Mutating an antibody Fv against YrbA

The target was the bacterial protein YrbA: MSVPRLEDVRELIERAIPGARVEVEDFAGGGGDHLTARVVSERFAGLSRLEQHRLVYAAVEAELGSGAIHALSIKTAVPGQT

The starting Fv, numbered sequentially along each chain, was: VH: QVQLQESGPGLVKPSETLSLTCTVSGGSGDGLVLGSGWIRQPPGKGLEWIGSILLSRRTYYNPSLKSRVTISVDTSKNQFSLKMNSMTAADTAVYYCARIVGFYDEDGELTINTSFAYWGQGTLVTVSS VL: QSALTQPPSVSGAPGQRVAISCTGSSANIGVAIYVHWYQQLPRTAPKLLIYGNSNRPSGVPDRFSGSQSGTSASLVITGLQPEDEADYFCQSQVRGPPLRVFGTGTKVTVL

Co-folded model of the target and the binder:
């Protein structure tokens, strides 16, 4: 099982949440399996933080379950928030 | 408040199939529920992960057990189950069900690192003729 | 044998400090990036004590602390109490295959 590229993870999230702006970073150079995903989308408007995070989690559930991603930190925002 | 309870037979004959059910009650607890799992512990020994089932119903199994294990979920009953074929004396153990939860940090960021946050009481399964 | 090695036992008097190591095997170098710890009191189920190397769930006293460096992790108990007498297990996830691995377990004895 290979470690997914940051680009692949970004694309998974973008595909699951069309129109989202997605940045994926490798946490402290941890070999690509400890990631931070920052996701900005109008789709998050009116959703609780929990609901927003569930949308992002669903996009990468397989990679977390398989161990290709060991840990994921998720940040979400609606466009226009600082 | 989150409670998990295992149920099923305490005695199984060699070569038979073990069937256990875990019933979850008391809400979701802290954090984001990600899935559930089964872990076993032979008497006086350590813990062995059997497998997990995620919210999408994807399943992942310990490779040493994969050929004879099935985990499934019934969301309408808040239950998930374990079936294990071809039991032998080496499978005598306490079987635990557990909940996988992602926790929020101080900054409100969700960190998902697949720990087993809530455990059932365990049920002893003895394999004996 | 588990891929994560712990000392079989450690002991201390009430009020003292004990530390429990959790070391990845040579076959699992690089596997223990996030480590979780579980406390198992006699004849009870394990309880999550530390997650993500160093985080305490609600209700876990701050005398329990965790850390990770390289392929090793450590659980430290300060101000040891009689009720801390238990088995302690580390757990990680092997990089690549979806295998969750528990440590061999450490019995803490309070003298």

Every structure and binding effect described here was predicted by computation, not measured.

Step 1. Heavy-chain L54R and Y60H were combined with light-chain Y34T. In the starting design, the first parent, L54 lay against target E61, Y60 against target G65 and S66, and Y34 against target H34, H70 and A71. The trio was predicted to weaken binding and was dropped. The variant could not be placed reliably on the target, so its contacts were unknown and no single mutation could be blamed.

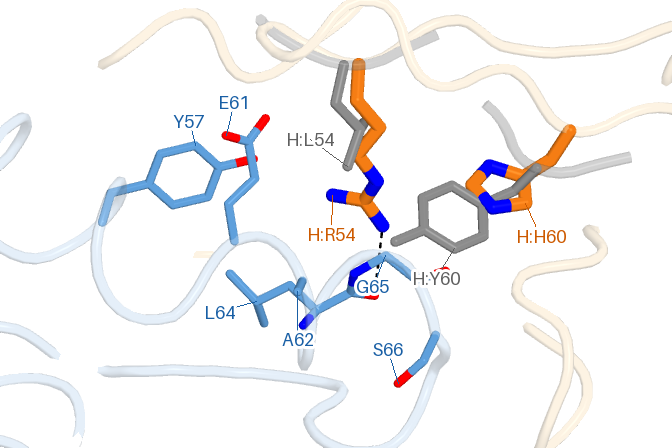
Heavy-chain L54R and Y60H near target E61, G65 and S66, with old side chains gray, new ones orange and target residues blue. Throughout, dashed lines are the polar contacts of just the one model drawn; a bond that most other predictions lack is treated as absent in the text.

Step 2. Heavy-chain S56E and R58Y changed two partners of target E61. S56 had hydrogen-bonded to it through both backbone and side chain, while R58 had formed a salt bridge with it and touched target A62. Computed binding went down, and the parent stayed. No dependable bound structure emerged, but adding a negative charge beside a glutamate may have caused repulsion.

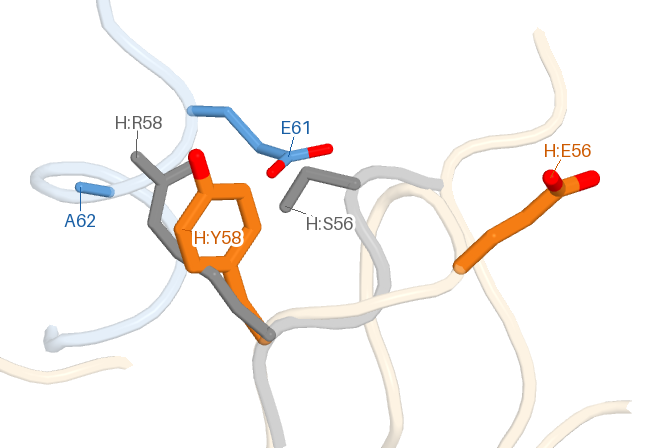
Heavy-chain S56E and R58Y, overlaid on the parent's pose, beside target E61 and A62.

Step 3. Heavy-chain L34R replaced a leucine resting on target Y57, and heavy-chain Y60F took the hydroxyl off the ring covering target G65 and S66. The pair was predicted to be severely damaging and was discarded. The binding geometry became uncertain. One possible cost was forcing a charged arginine into a spot suited to a hydrophobic side chain.

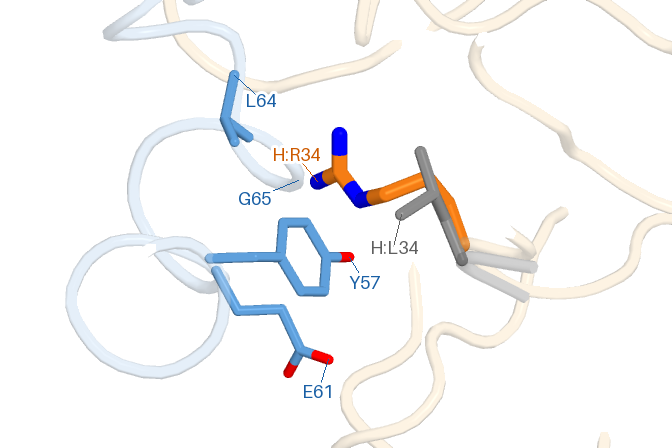
Heavy-chain L34R, overlaid on the parent's pose, with target Y57, E61, L64 and G65.

Step 4. Heavy-chain S56P, made alone, replaced the serine that held target E61 with hydrogen bonds. It was predicted to impair binding and was not kept. There was no trustworthy complex to inspect, but proline has neither a hydroxyl nor a backbone NH, so it probably could not hold the glutamate as serine had.

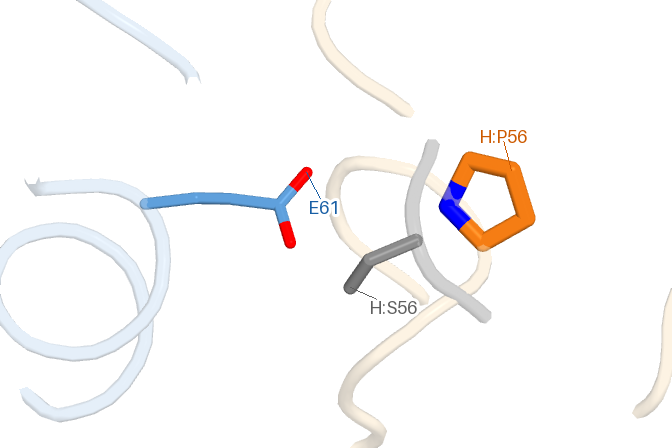
Heavy-chain S56P, overlaid on the parent's pose, next to target E61.

Step 5. Heavy-chain L32F enlarged a CDR-H1 residue that sat against L50 and R54 on a target helix. Computed binding went up, and this variant became the parent. The phenylalanine kept both contacts and also reached target H53 and Y57, although heavy-chain Y104 lost touch with target L50. The gain likely came from the broad ring covering more of one face of the helix.

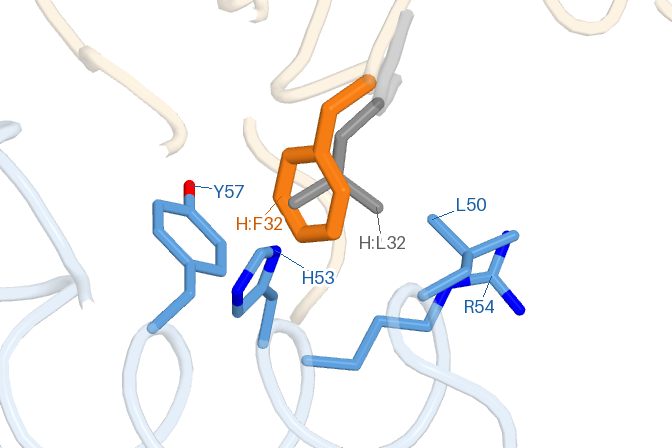
Heavy-chain L32F with target L50, H53, R54 and Y57.

Step 6. Heavy-chain L34R was paired with heavy-chain L110Y. L34 had met target Y57 through packing and a backbone hydrogen bond; L110, in CDR-H3, had leaned on target H53 and bonded backbone to backbone with target I74. The mutations were predicted to weaken binding greatly, so the parent stood. The model settled on no clear placement. Both variants containing L34R had now fared very badly, which cast suspicion on it without isolating it.

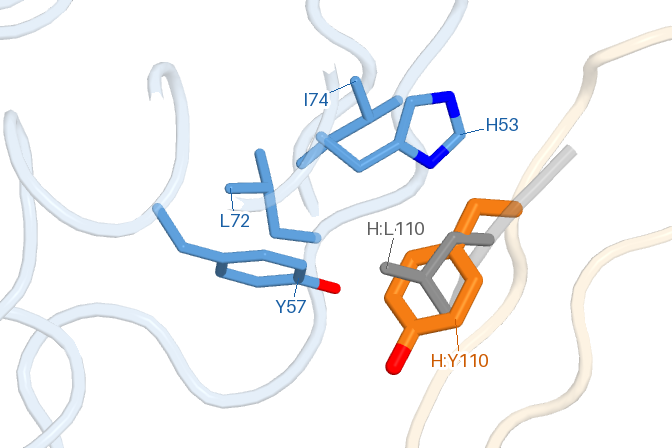
Heavy-chain L110Y with target H53, Y57, L72 and I74.

Step 7. Heavy-chain F32L restored the original leucine, alongside light-chain Y34I. F32 had spanned target L50, H53, R54 and Y57, and Y34 had touched target H34, H70 and A71. Computed binding stayed about level, and the parent was retained. The leucine reached only target L50 and R54, and the isoleucine only target H70. Given step 5, Y34I may have offset the reversion, but the reduced contacts did not explain how.

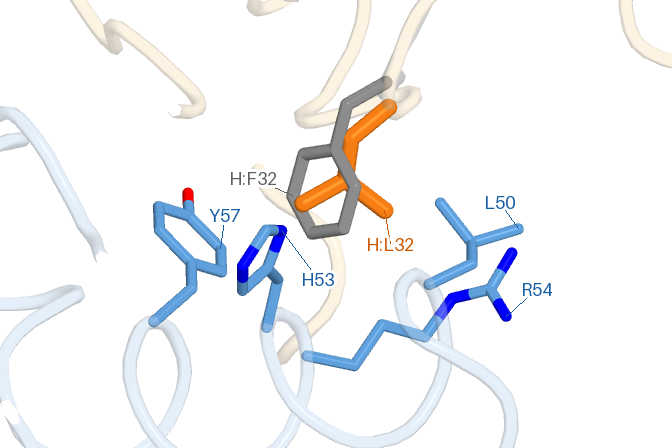
Heavy-chain F32L with target L50, H53, R54 and Y57.

Step 8. Heavy-chain L34I and I112P altered two residues packed against target Y57. L34 also made a backbone hydrogen bond to it, while I112 touched target L64 and paired its backbone with that of target L72. Computed binding went down sharply, and neither mutation was kept. The complex could not be modelled with confidence. Proline, lacking a backbone NH, may have disrupted pairing with the target strand, though L34I could also have contributed.

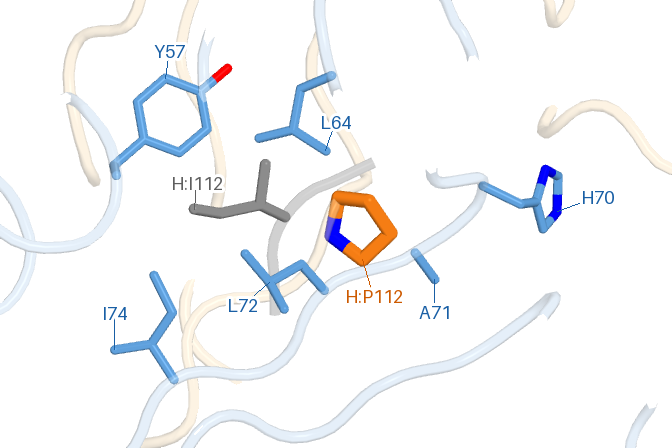
Heavy-chain I112P with target Y57, L64, L72 and their neighbors.

Step 9. Heavy-chain Y104L and D107L came with light-chain Y34D. Y104 had rested on target H53, D107 had grazed target R49, and Y34 had contacted target H34, H70 and A71. The set was predicted to impair binding and was rejected. L104 only brushed target H53, and L107 had no stable partner. D34 hydrogen-bonded to target H34 and kept H70 but lost A71, while heavy-chain T111 lost its hydrogen bond to target S73. Removing two aromatic rings plausibly cost more than the new polar contact returned.

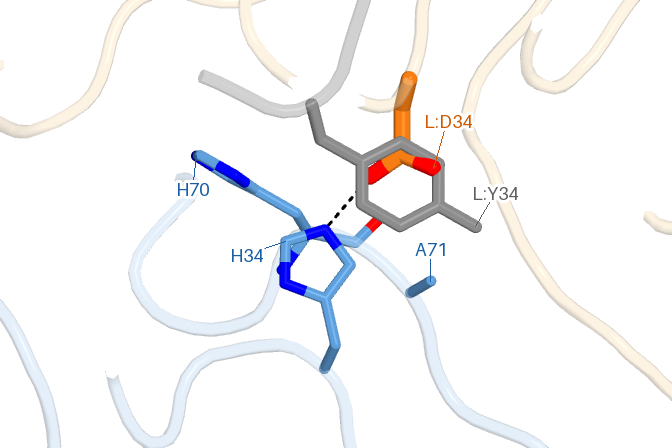
Light-chain Y34D with target H34, H70 and A71.

Step 10. Heavy-chain I112Y put a phenol ring where isoleucine had nestled against target Y57 and L64 and made a backbone bond to target L72. The change was predicted to be damaging, so isoleucine stayed. Tyrosine preserved all those contacts, and heavy-chain V33 even gained a backbone hydrogen bond to target R54. The contacts did not account for the loss; perhaps the ring fitted less comfortably than a compact, branched side chain.

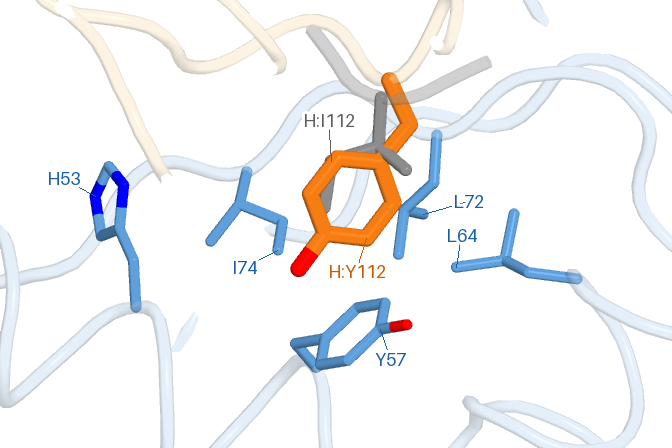
Heavy-chain I112Y with target H53, Y57, L64, L72 and I74.

Step 11. Heavy-chain Y104V shortened the CDR-H3 residue lying against target H53. It was predicted to weaken binding and was set aside. Valine only skimmed target R49 and H53, although heavy-chain L110 picked up packing with target I74. As with leucine in step 9, a smaller aliphatic side chain seemed unable to replace the ring's contact with the histidine.

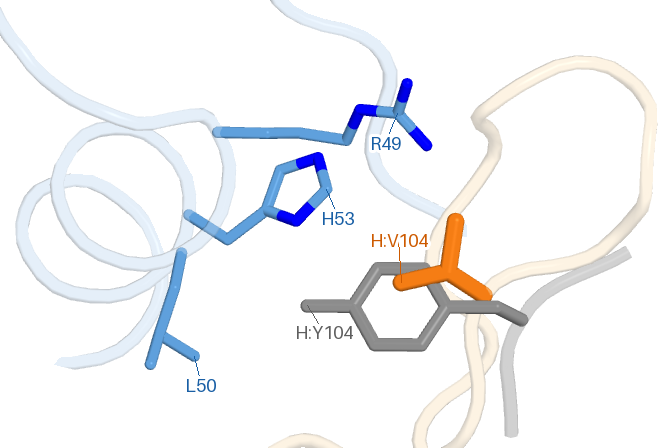
Heavy-chain Y104V with target R49, L50 and H53.

Step 12. Heavy-chain D107I and I112F were made together. D107 had been at the edge of contact with target R49, whereas I112 had engaged target Y57, L64 and the L72 backbone. Computed binding went down, leaving the parent in place. I107 remained marginal, and heavy-chain G108 gained a backbone hydrogen bond to target R49. F112 touched target Y57, L64, L72 and I74 but lost the backbone pairing. With step 10, this suggested that aromatic bulk suited position 112 poorly, even when it reached more of the target.

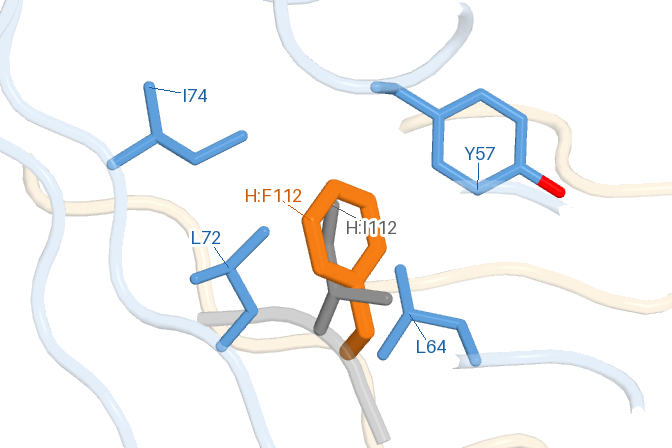
Heavy-chain I112F with target Y57, L64, L72 and I74.

Step 13. Heavy-chain S56H and G108W introduced two rings. S56 had hydrogen-bonded to target E61, and G108 had made only glancing contact with target R49 and H53. Together they were predicted to impair binding and were not carried forward. W108 settled against target R49. H56 packed against target A58 and E61 and kept the backbone hydrogen bond, but not the side-chain one. Losing serine's hydroxyl may have outweighed the extra packing, though the tryptophan's effect could not be separated.

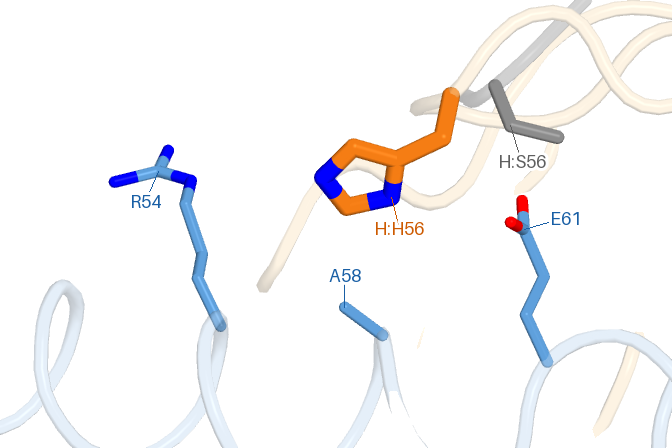
Heavy-chain S56H with target R54, A58 and E61.

Step 14. Heavy-chain L54I and S56L both changed the surroundings of target E61, which L54 had touched and S56 had hydrogen-bonded. The prediction was a large drop in binding, and the parent remained. No reliable docking arrangement was found. Leucine at 56 would have left the carboxylate in greasier surroundings without its hydroxyl partner, a plausible penalty, though the branching change at 54 may also have mattered.

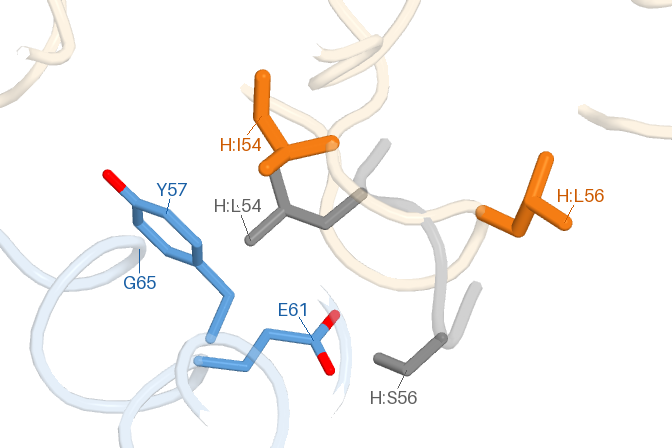
Heavy-chain L54I and S56L with target Y57, E61 and G65.

Step 15. Heavy-chain T114R was combined with light-chain I33P. T114 had scarcely reached target L64 and H70, and I33 had no persistent contact in the parent. The pair was predicted to strengthen binding and gave the new parent. R114 hydrogen-bonded to the backbone of target L64, and P33 lay against target D33 and H70. Hydrogen bonds also appeared from heavy-chain V33 to target R54 and from light-chain Q93 to target H70. Heavy-chain L110 gained packing with target I74, while light-chain Y34 lost its packing with target H70. Arginine's reach and proline's stiffening of CDR-L1 could each have helped.

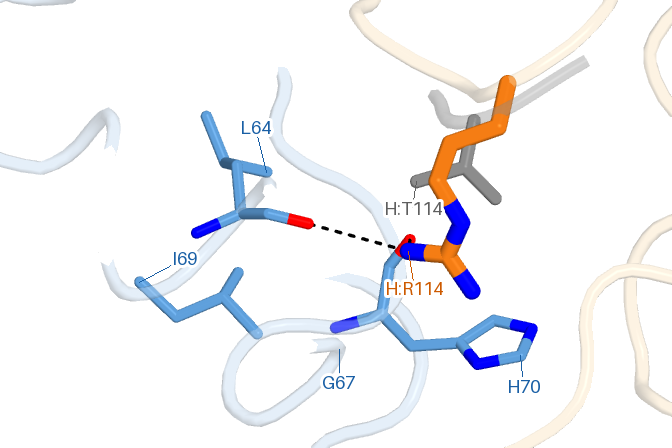
Heavy-chain T114R with target L64, G67, I69 and H70.

Step 16. Heavy-chain R58Y, this time alone, replaced the arginine that formed a salt bridge with target E61 and touched target A62. It was predicted to be tolerated, with about the same binding, and was not adopted. Tyrosine kept only the A62 contact. Packing also lapsed between heavy-chain L110 and target I74, and between light-chain L99 and target S66. The salt bridge thus appeared dispensable, making S56E the likelier cause of the decline in step 2.

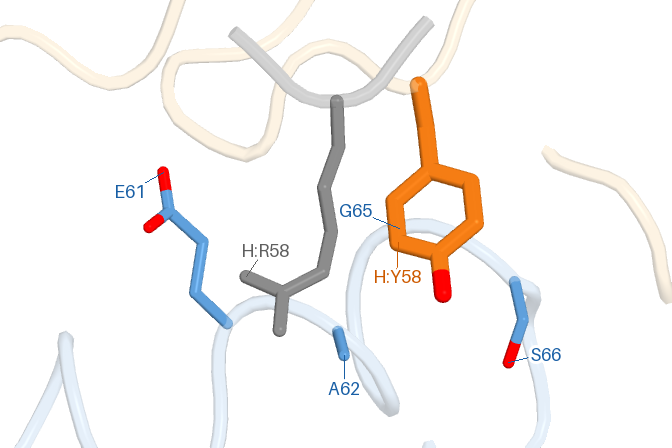
Heavy-chain R58Y with target E61, A62, G65 and S66.

Step 17. Heavy-chain E109T was joined by light-chain P97G and P98S. In the parent, E109 had only brushed target T36, S73, I74 and K75, and neither CDR-L3 proline had a lasting contact. The combination was predicted to improve binding, and all three mutations were kept. T109 packed against target S73, while G97 grazed target S66 and G67, and S98 grazed target G65 and S66. Heavy-chain L55 gained contact with target Y57, but the hydrogen bonds from heavy-chain V33 and light-chain Q93 disappeared, as did light-chain L99's contact with target S66. Threonine favors extended backbones and may have suited the strand pairing, though a more flexible CDR-L3 was another possible cause.

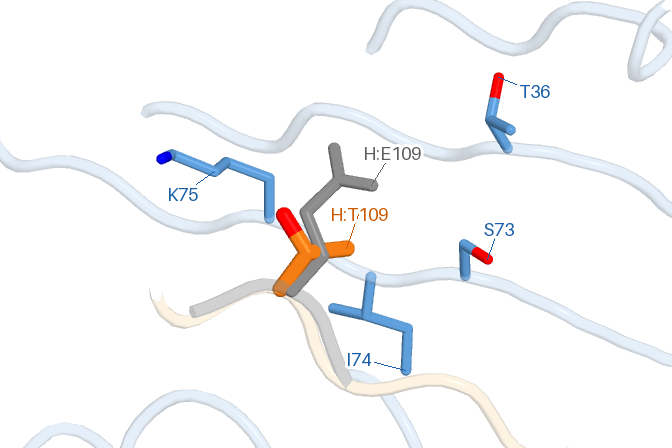
Heavy-chain E109T with target T36, S73, I74 and K75.

Step 18. Heavy-chain N113T and light-chain V31A changed residues in faint contact with target A71 and G30, respectively. Computed binding was essentially unchanged, and the parent was kept. Neither new residue held a steady contact. Backbone hydrogen bonds formed from heavy-chain V33 to target R54 and from light-chain S98 to target S66, while heavy-chain L55 left target Y57 and light-chain A32 left target D33. These shifts may have cancelled out.

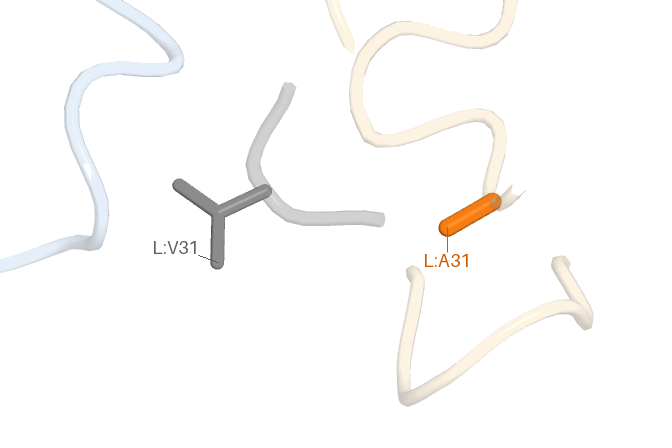
Light-chain V31A, with the parent overlaid on the variant's pose and no target residue near enough to draw.

The best design came from step 17. It carried heavy-chain L32F, E109T and T114R with light-chain I33P, P97G and P98S. Its interface was modelled with confidence, and it was predicted to bind far better than the starting Fv.

Its sequence was: VH: QVQLQESGPGLVKPSETLSLTCTVSGGSGDGFVLGSGWIRQPPGKGLEWIGSILLSRRTYYNPSLKSRVTISVDTSKNQFSLKMNSMTAADTAVYYCARIVGFYDEDGTLTINRSFAYWGQGTLVTVSS VL: QSALTQPPSVSGAPGQRVAISCTGSSANIGVAPYVHWYQQLPRTAPKLLIYGNSNRPSGVPDRFSGSQSGTSASLVITGLQPEDEADYFCQSQVRGGSLRVFGTGTKVTVL

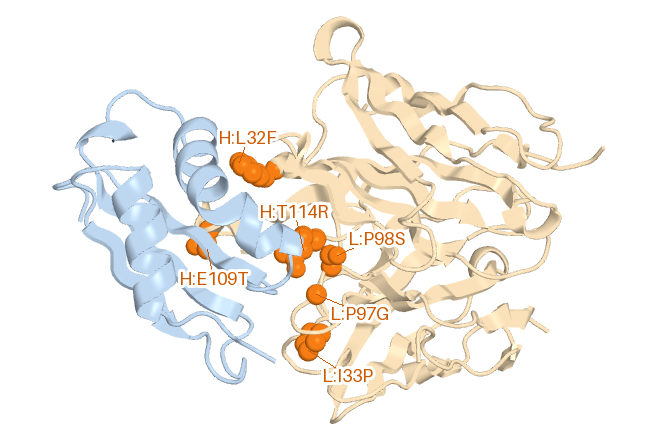
The final complex, with the target pale blue, the Fv pale orange and side chains that differ from the start as orange spheres.

On the target's helical face, the predictions favored hydrophobic and aromatic cover. Phenylalanine at heavy-chain 32 spanned target L50, H53, R54 and Y57, and gave the only gain traced to a single mutation. Tyrosine at heavy-chain 104 suited target H53 better than smaller aliphatic residues did. Leucine at heavy-chain 34, against target Y57, looked worth keeping, although it was never changed alone. At target E61, the preference was for a small hydrogen-bond donor at heavy-chain 56: variants with glutamate, proline, histidine or leucine in place of serine all lost computed binding, whereas the salt bridge from heavy-chain R58 was optional.

Along the target strand, the predictions favored backbone pairing of heavy-chain L110 and I112 with target I74 and L72, with aliphatic side chains at both positions. Variants with aromatic rings there, or proline at 112, fared worse. Threonines at heavy-chain 109 and 111 met target S73. Near target L64 and H70, heavy-chain R114 and light-chain P33 were favored as a pair, and light-chain R95, never varied, supplied a salt bridge to target D33. Overall, the predictions favored preserving the serine and the strand pairing, widening contact with the helix, and seeking further gains at positions that had hardly reached the target.